Tuning a nanobody against a heavy-metal-associated domain protein

The target is a heavy-metal-associated domain-containing protein from Flavicella, and the sequence used here may be one domain of it. The site consists of a helix bearing acidic, amide and hydrophobic side chains, together with a loop that follows it.

Target sequence: MKKIILILLVAFSYGVSAQEVQEKSKKKKIALSVNGNCEMCKARIEKSCLKTTGVKYAQWDVNSKQLNLIFNEYKTSKDEIQQSILMVGHDVDSLTANTDSYKELHTCCQYRED

Starting binder, a nanobody of 123 residues: QVQLQESGGGLVQAGGSLRVSCAASGRKISYYNMAWFRQAPGKEREFLAAMTVTEKTTYGDSVRGRFTISRDYAKNSVDLQLDGLRPEDTAVYYCAATLNSKGLTKPEGYSYWGQGTQVTVSS

Modelled complex:
């Protein structure tokens, strides 16, 4: 009986849903949290982003740990930019850079507690 | 987003071999740490194998020496070769992917999952 009601509710609601159009933007703006502790980290993080095709702007602040990005969604994605940062040894949001990449950082740039 | 689709499951006799494949679409597999899990009815999802973006491999104790994970970048797929199959290997086999390098032997470490492929091993 409840399954029949569920089917009817789904069928009844199909006419009211607006179809969301997900449009890609040539100037997508996002902010990411990126771990790091120094101006060498700033240079590395920003260069890794800017080398990714389609990234137009990348600015990381050492005090806030915030990375502000502008990128062309037709050329790249958040996942691709995050992977570029992870590969140079920097954790991004809840994502952890692989241990080998992190250990390649200069000792004074190693921000993890060991 | 990366989308994952497993294939290659089926029925096989004990002692036999099978190759399951995980085709990725929407993104390249080179961006992700990739893994295989399985789940038998009434059991928790079990870790089988993982390969990192740097191609380091880790295997679950129950399958070490019998299963082999590999990447095929041309096909954008991650495969698991299943050798020496036993009735206890009967399960749904799942492919998983994540950008994260932490927790790679646990289901909670993975962000993207396939729908699974059934492997049945008869005695």
């Amino acid at each position: 009986m409840k399954k029949i009601i569920l089917i009817l509710l789904v069928a009844f609601s199909y006419g009211v849903s607006a179809q969301e159009v997900q449009e890609k933007s040539k100037k997508k703006k996002i902010a990411l949290s990126v771990n790091g502790n120094c101006e060498m980290c700033k240079a590395r993080i920003e260069k890794s982003c800017l080398k990714t095709t389609g990234v137009k702007y990348a600015q990381w602040d050492v005090n806030s740990k915030q990375l502000n990005l502008i990128f062309n969604e037709y050329k790249t994605s958040k996942d691709e930019i995050q992977q570029s940062i992870l590969m140079v040894g920097h954790d991004v949001d809840s994502l952890t850079a692989n241990t080998d990449s992190y250990k390649e950082l200069h000792t004074c740039c190693q921000y993890r507690e060991d | 987003q990366v989308q994952l689709q497993e294939s290659g499951g089926g029925l096989v006799q004990a002692g036999g071999s099978l190759r399951v494949s995980c085709a990725a679409s929407g993104r390249k597999i080179s961006y992700y740490n990739m893994a295989w899990f399985r789940q038998a009815p009434g059991k928790e999802r079990e870790f089988l194998a993982a390969m990192t973006v740097t191609e380091k491999t880790t295997y679950g104790d129950s399958v070490r020496g019998r299963f082999t994970i590999s990447r095929d970048y041309a096909k954008n797929s991650v495969d698991l070769q299943l050798d020496g199959l036993r009735p206890e290997d009967t399960a749904v086999y799942y492919c998983a992917a994540t950008l994260n390098s932490k927790g790679l032997t646990k289901p909670e470490g993975y962000s993207y999952w396939g729908q699974g492929t059934q492997v049945t091993v008869s005695s």

All structures and binding changes described here are computed predictions, not measurements. Residues are numbered sequentially along each chain, not by an antibody scheme.

The helical part of the site runs from target Asp79 to Met87, and the loop part from Ser94 to Asn98. In the starting design, the binder's first antigen-binding loop, CDR1, meets the acidic end of the helix, while CDR3 spans helix and loop. Each mutant is made from the best design so far and compared with it.

The first mutant is Tyr31→Asp, in CDR1. The binder's tyrosine hydrogen-bonds to target Glu80 and rests against both Glu80 and Gln83. This mutant is predicted to bind more weakly than the starting design. No reliable pose emerges, but a likely cause is that a negative charge has replaced a contacting ring beside an acidic target residue.

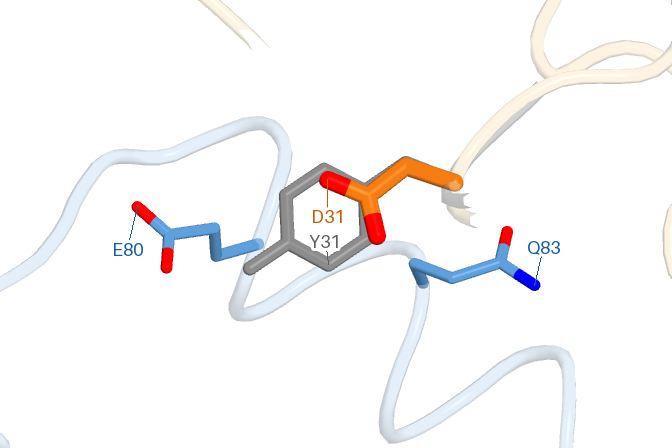
Tyr31→Asp laid onto the earlier design's pose, with the old side chain in gray, the new one in orange, and target Glu80 and Gln83 in blue. Each close-up shows one of several predicted models, with close polar atoms joined by dashes; the text follows the consensus of the predictions, so the two can differ.

Tyr31→Gly removes the same ring from target Glu80 and Gln83 without adding a charge. Predicted engagement is reduced, and Tyr31 stays. This binder also cannot be placed with confidence, which suggests that losing the side chain is costly even without repulsion.

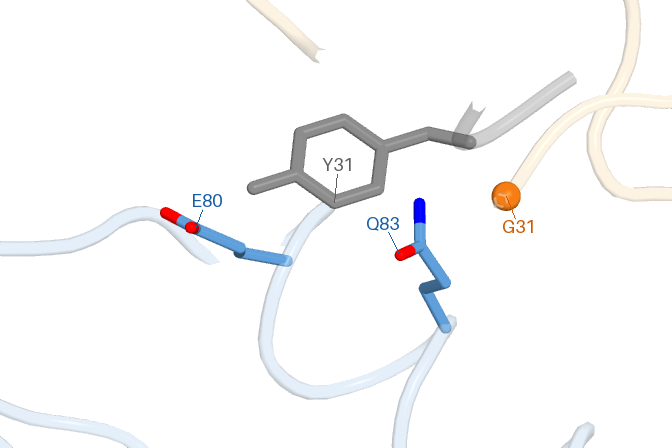
Tyr31→Gly beside target Glu80 and Gln83.

Tyr31→Ile trades the ring and its hydrogen bond to target Glu80 for a branched hydrocarbon. Introduce it and the result is a large predicted improvement, making this the best design so far. Ile31 nestles against target Asp79, Glu80 and Gln83, and its backbone hydrogen-bonds to Gln83. Even charged side chains have nonpolar carbons near their base, and a compact hydrophobic residue probably fits these better than a long aromatic one.

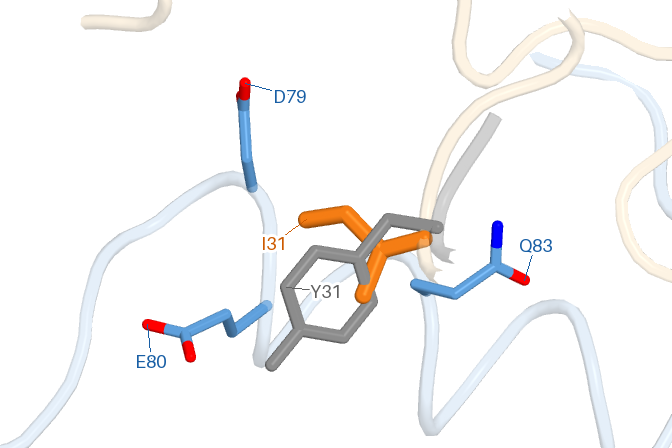
Tyr31→Ile beside target Asp79, Glu80 and Gln83.

Asn100→Ser/Tyr112→Pro alters CDR3. Asn100 touches target Leu95 and hydrogen-bonds to the backbone of Thr96, while Tyr112 hydrogen-bonds to target Asp79. This binder is expected to bind more weakly than the best design so far and is set aside. Ser100 preserves the asparagine's contacts, but Pro112 has no lasting contact with the target. The lost bond or proline's backbone constraint may be responsible, although the two mutations cannot be separated.

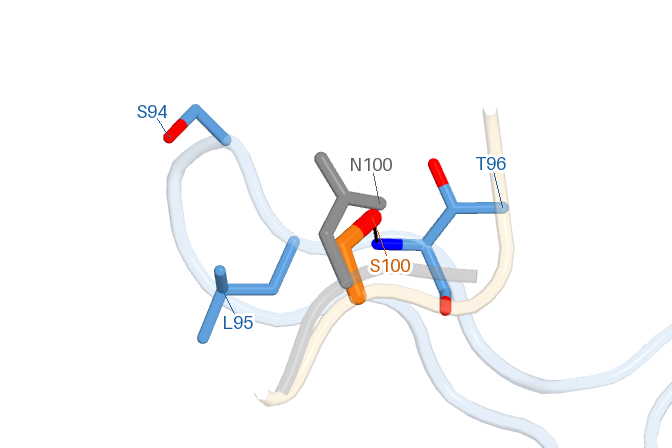
Asn100→Ser beside target Ser94, Leu95 and Thr96.

Leu99→Ile changes a CDR3 residue that bridges the site, touching Asp79 and Gln82 on the target's helix and Leu95 on its loop. Modelled engagement falls, so Leu99 stays. Ile99 keeps those neighbours and adds target Gln83 and Leu86, but binder Arg27 now lies near the like charge of target Lys24. That repulsion, or a poorer fit from branching next to the backbone, may outweigh the wider contact.

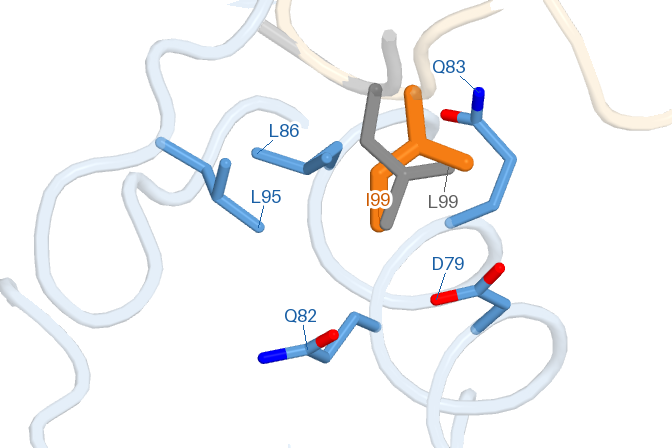
Leu99→Ile among target Asp79, Gln82, Gln83, Leu86 and Leu95.

Ile31→Val shortens the side chain lying against target Asp79, Glu80 and Gln83. The change brings essentially no shift in predicted binding, and Ile31 is retained. Valine no longer leans on Gln83 but keeps the backbone hydrogen bond to it, while binder Val53 and Thr54 gain contact with target Gln83 and Met87, respectively. Either compact hydrophobic residue seems to serve here.

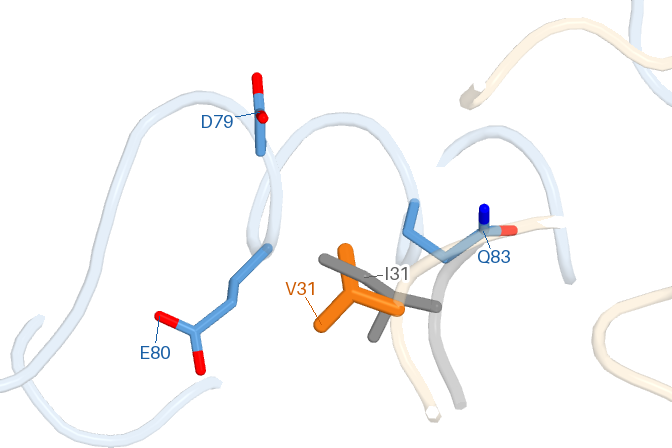
Ile31→Val beside target Asp79, Glu80 and Gln83.

Ser101→Val lies where CDR3 meets the target's loop. The serine pairs backbone to backbone with target Thr96, also hydrogen-bonds to the backbones of Thr96 and Asn98, and rests against Asn98. This mutant is predicted to bind far more weakly than the best design so far and is dropped. It has no dependable pose. Valine lacks a hydroxyl, and its branch may crowd the closely paired backbones.

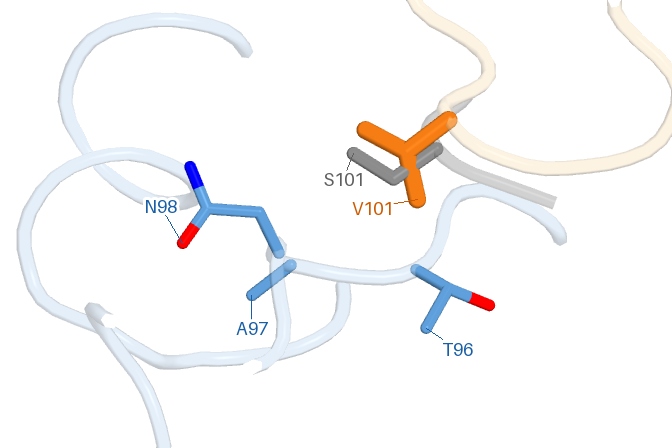
Ser101→Val beside target Thr96, Ala97 and Asn98.

Ser101→Tyr replaces the same small partner of target Thr96 and Asn98 with a hydroxyl-bearing ring. Predicted engagement improves, and Tyr101 joins Ile31 in the best design so far. The backbone pairing with Thr96 survives, the ring lies against target Gln83, Thr96, Ala97 and Asn98, and a hydrogen bond forms to Gln83. The gain probably comes from a side chain that now reaches the helix as well as the loop.

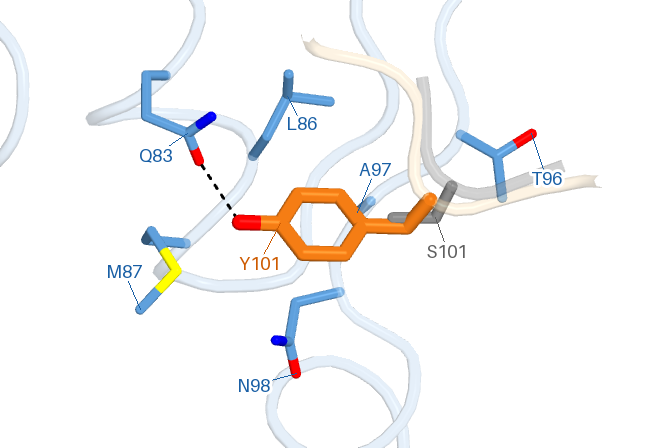
Ser101→Tyr among target Gln83, Leu86, Met87, Thr96, Ala97 and Asn98.

Thr54→Tyr/Tyr101→Leu changes both a CDR2 contact with target Met87 and the ring spanning target Gln83 and the loop. Together they bring a large decline in predicted binding, and neither is kept. Both new side chains touch only target Asn98. Binder Asn100 loses its hydrogen bond to the Thr96 backbone, and binder Arg27 approaches target Lys24. The disturbance appears to spread across the interface, though neither mutation can be blamed alone.

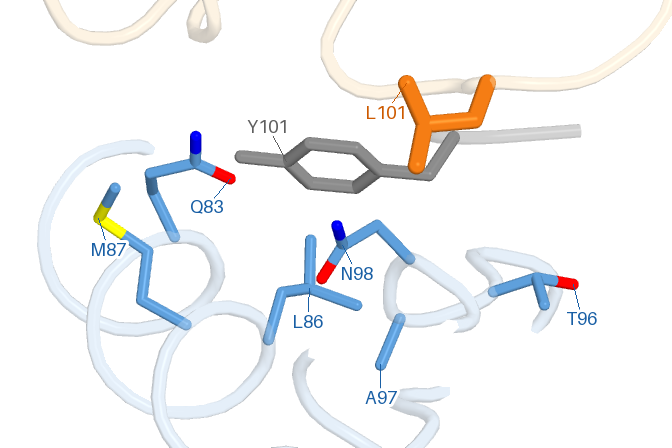
Tyr101→Leu with target Gln83, Leu86, Met87, Thr96, Ala97 and Asn98.

Asn100→Gly deletes the side chain that touches target Leu95 and bonds to the Thr96 backbone. This binder is computed to bind more weakly than the best design so far, so Asn100 stays. Glycine only grazes target Leu86, Leu95 and Thr96. Binder Leu99 gains contact with target Gln83, but Ile31 and Tyr101 lose their hydrogen bonds to it, and the tyrosine ring no longer rests there. Asn100 may therefore help to position other binder residues.

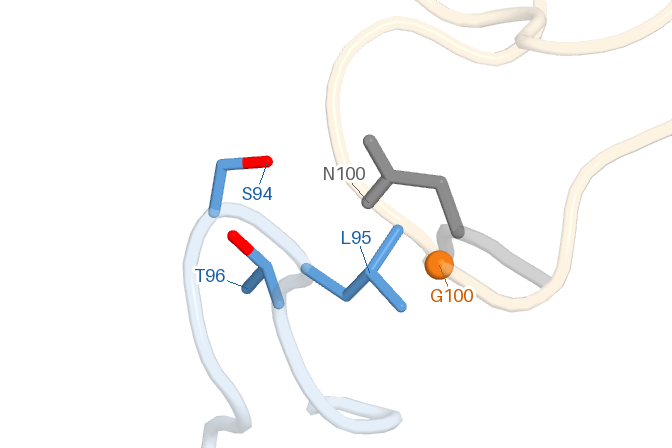
Asn100→Gly beside target Ser94, Leu95 and Thr96.

Leu99→Phe/Tyr101→Asp enlarges the residue between target Asp79, Gln82 and Leu95, and puts a short acid in place of the ring bonded to target Gln83. Predicted engagement is sharply reduced, and the pair is discarded. With no trustworthy pose, contacts cannot explain the result. Crowding at position 99 and a negative charge replacing the ring at 101 are both plausible causes.

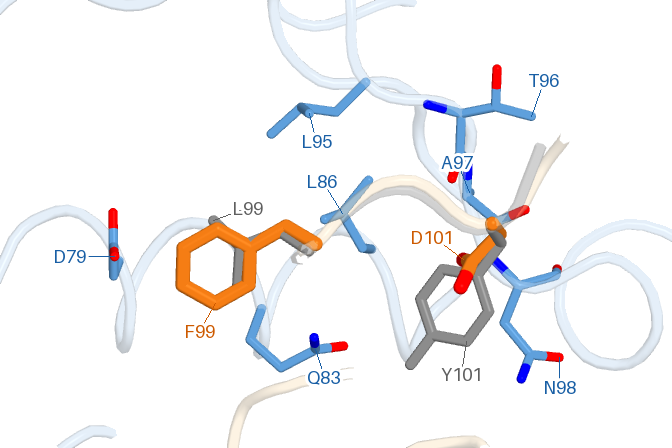
Leu99→Phe/Tyr101→Asp laid onto the earlier design's pose, with target Asp79, Gln83, Leu86, Leu95, Thr96, Ala97 and Asn98.

Arg27→Lys/Tyr101→Trp replaces a CDR1 arginine that hydrogen-bonds to target Ser77 and enlarges the ring between target Gln83 and the loop. Introduce both and predicted binding improves, so both are carried forward. Lys27 only brushes target Ser77 and Asp79. Trp101 keeps the tyrosine's contacts and extends to target Leu86 and Met87, while the backbone of binder Leu99 gains a hydrogen bond to Gln83. The indole plausibly helps by covering hydrophobic helix residues while still donating a hydrogen bond, but this pair does not isolate its contribution.

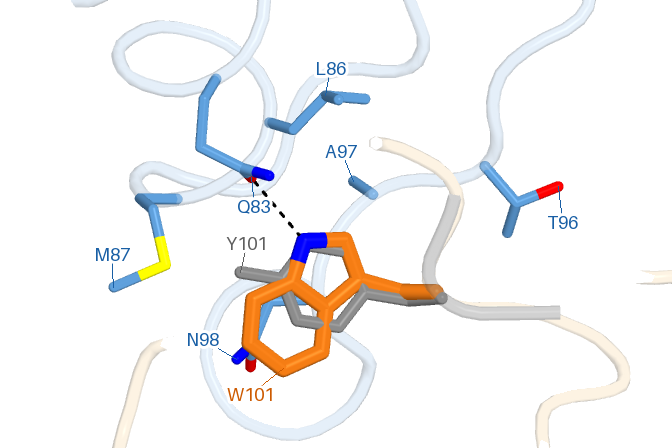
Tyr101→Trp among target Gln83, Leu86, Met87, Thr96, Ala97 and Asn98.

Asn100→Gly/Trp101→Tyr removes the side chain bonded to the target's Thr96 backbone and shrinks the ring that reaches target Met87. This mutant is predicted to bind more weakly than the best design so far and is not kept. Gly100 makes only glancing contact. Tyr101 retains its hydrogen bonds but does not lie against Met87 or Thr96. A salt bridge gained between binder Lys56 and target Asp100 apparently fails to offset the combined losses.

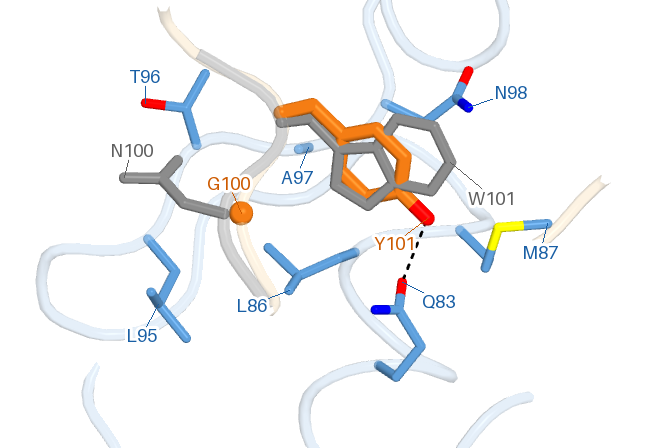
Asn100→Gly/Trp101→Tyr with target Gln83, Leu86, Met87, Leu95, Thr96, Ala97 and Asn98.

Leu99→Ser puts a small polar residue where leucine touches target Asp79, Gln82 and Leu95 and bonds through its backbone to Gln83. Modelled engagement drops steeply, and the leucine stays. The binder adopts a different pose, with Ser99 against target Met87. Leucine's nonpolar bulk seems to help fix where the binder sits.

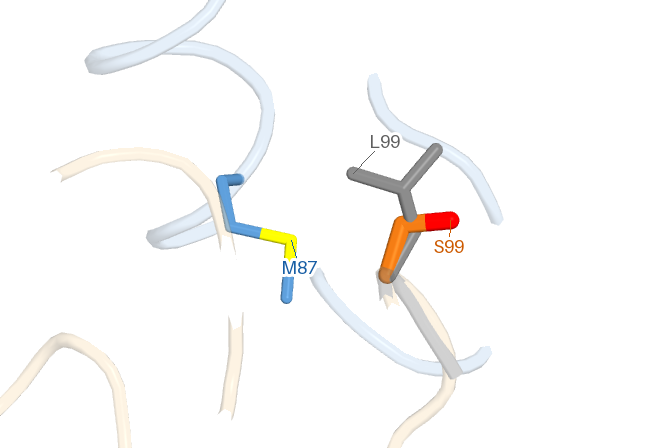
Leu99→Ser with the old binder laid onto the new pose, beside target Met87.

Leu99→Lys brings a positive charge to the same position among target Asp79, Gln82 and Leu95. What follows is a large decline in predicted binding, and the mutant is set aside. No pose is well defined. Although Asp79 offers an opposite charge, the cost of drawing lysine's amine out of water probably exceeds any attraction.

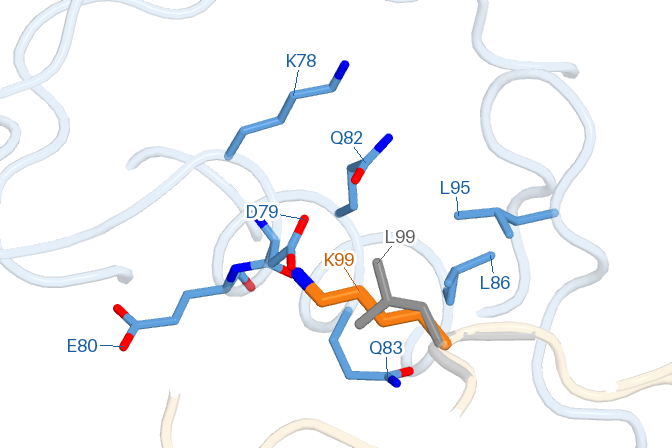
Leu99→Lys laid onto the earlier design's pose, with target Lys78, Asp79, Glu80, Gln82, Gln83, Leu86 and Leu95.

Leu99→Asp exchanges the leucine touching target Asp79, Gln82 and Leu95 for an acid of roughly similar shape. This binder is expected to bind far more weakly than the best design so far and is dropped. Its placement is uncertain, but a carboxylate would likely repel Asp79 and make a poor partner for Leu95.

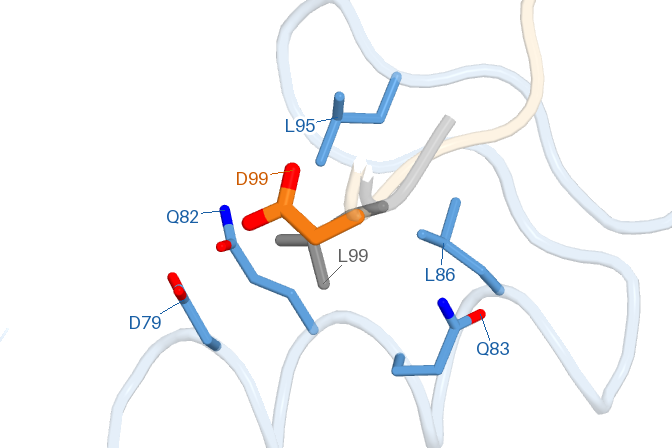
Leu99→Asp laid onto the earlier design's pose, with target Asp79, Gln82, Gln83, Leu86 and Leu95.

Trp101→Met substitutes a flexible hydrophobic chain for the indole that bonds to target Gln83 and covers Leu86, Met87 and the loop. Predicted engagement is greatly reduced, so Trp101 stays. Methionine still touches target Leu86, Met87, Ala97 and Asn98 and keeps the backbone pairing with Thr96. However, Gln83 loses its hydrogen bonds to position 101 and to the backbones of binder Ile31 and Leu99. New contacts, from binder Leu99 to Gln83 and binder Tyr112 to Asp79, seem not to compensate. Hydrophobicity alone is apparently no substitute for a rigid ring with a donor.

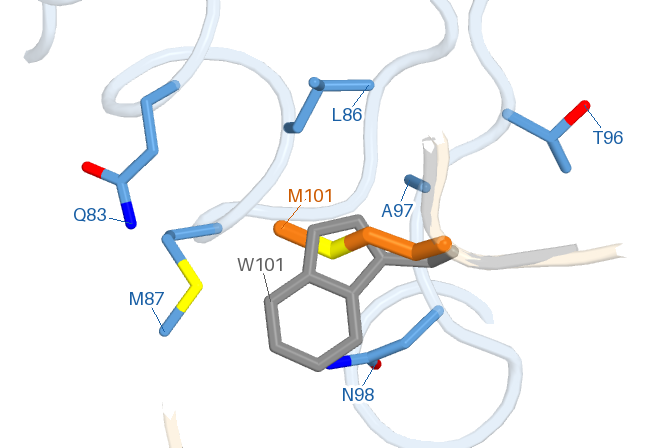
Trp101→Met among target Gln83, Leu86, Met87, Thr96, Ala97 and Asn98.

Lys102→Arg changes a CDR3 residue resting against target Thr96. Make this swap and predicted binding stays about the same, so Lys102 is retained. Arginine makes the same contact, suggesting that either long, basic side chain suits the position.

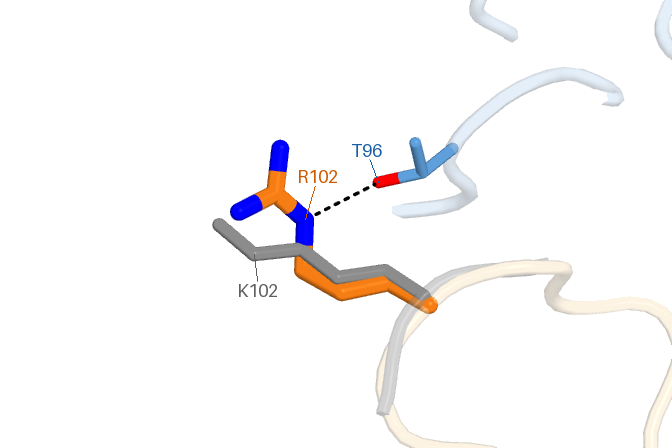
Lys102→Arg beside target Thr96.

Leu99→Asn places a neutral amide where leucine meets target Asp79, Gln82 and Leu95. This mutant is predicted to bind far more weakly than the best design so far and is not kept. It yields no reliable pose. Since asparagine is uncharged and branches where leucine does, polarity itself is the likely difficulty.

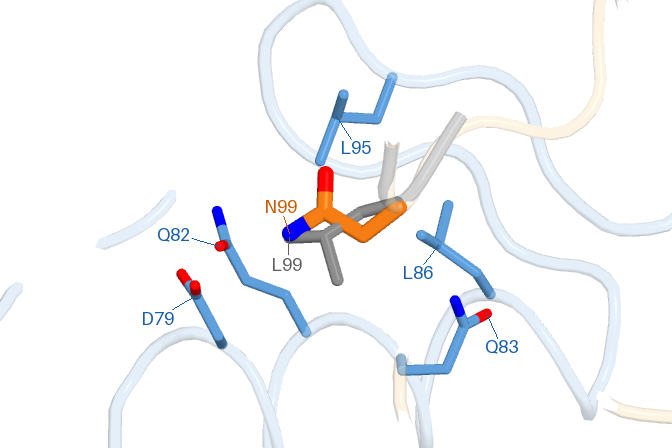
Leu99→Asn laid onto the earlier design's pose, with target Asp79, Gln82, Gln83, Leu86 and Leu95.

The best design overall carries Arg27→Lys/Tyr31→Ile/Ser101→Trp. It is predicted to bind far more strongly than the starting design, and its interface is modelled with confidence.

Final sequence: QVQLQESGGGLVQAGGSLRVSCAASGKKISIYNMAWFRQAPGKEREFLAAMTVTEKTTYGDSVRGRFTISRDYAKNSVDLQLDGLRPEDTAVYYCAATLNWKGLTKPEGYSYWGQGTQVTVSS

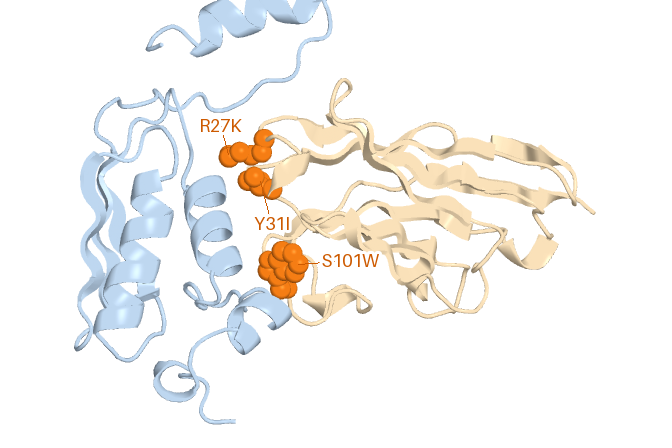
The whole final complex, with the target in pale blue, the binder in pale orange and the side chains that differ from the start as orange spheres.

The predictions favor a binder that holds the target's helix and loop together, chiefly through binder positions 31, 99, 100 and 101. At 31 they favor a compact hydrophobic residue, isoleucine or valine, against target Asp79 and Glu80. At 99 they favor leucine, bridging target Asp79, Gln82 and Leu95, over even its isomer isoleucine. At 100 they favor a side chain such as asparagine that can bond to the target's Thr96 backbone. At 101 they favor an aromatic hydrogen-bond donor, tryptophan in the best design, which reaches target Gln83 while its backbone pairs with Thr96. Gln83 appears to be the hub, also bonding to the binder's backbone at 31 and 99.

Around this core, binder Tyr32 bonds to target Asp79, binder Thr54 touches target Met87, and position 102 accepts lysine or arginine. The predictions argue against aspartate or glycine at 31, polar or charged residues at 99, glycine at 100, and nonaromatic hydrophobic side chains at 101.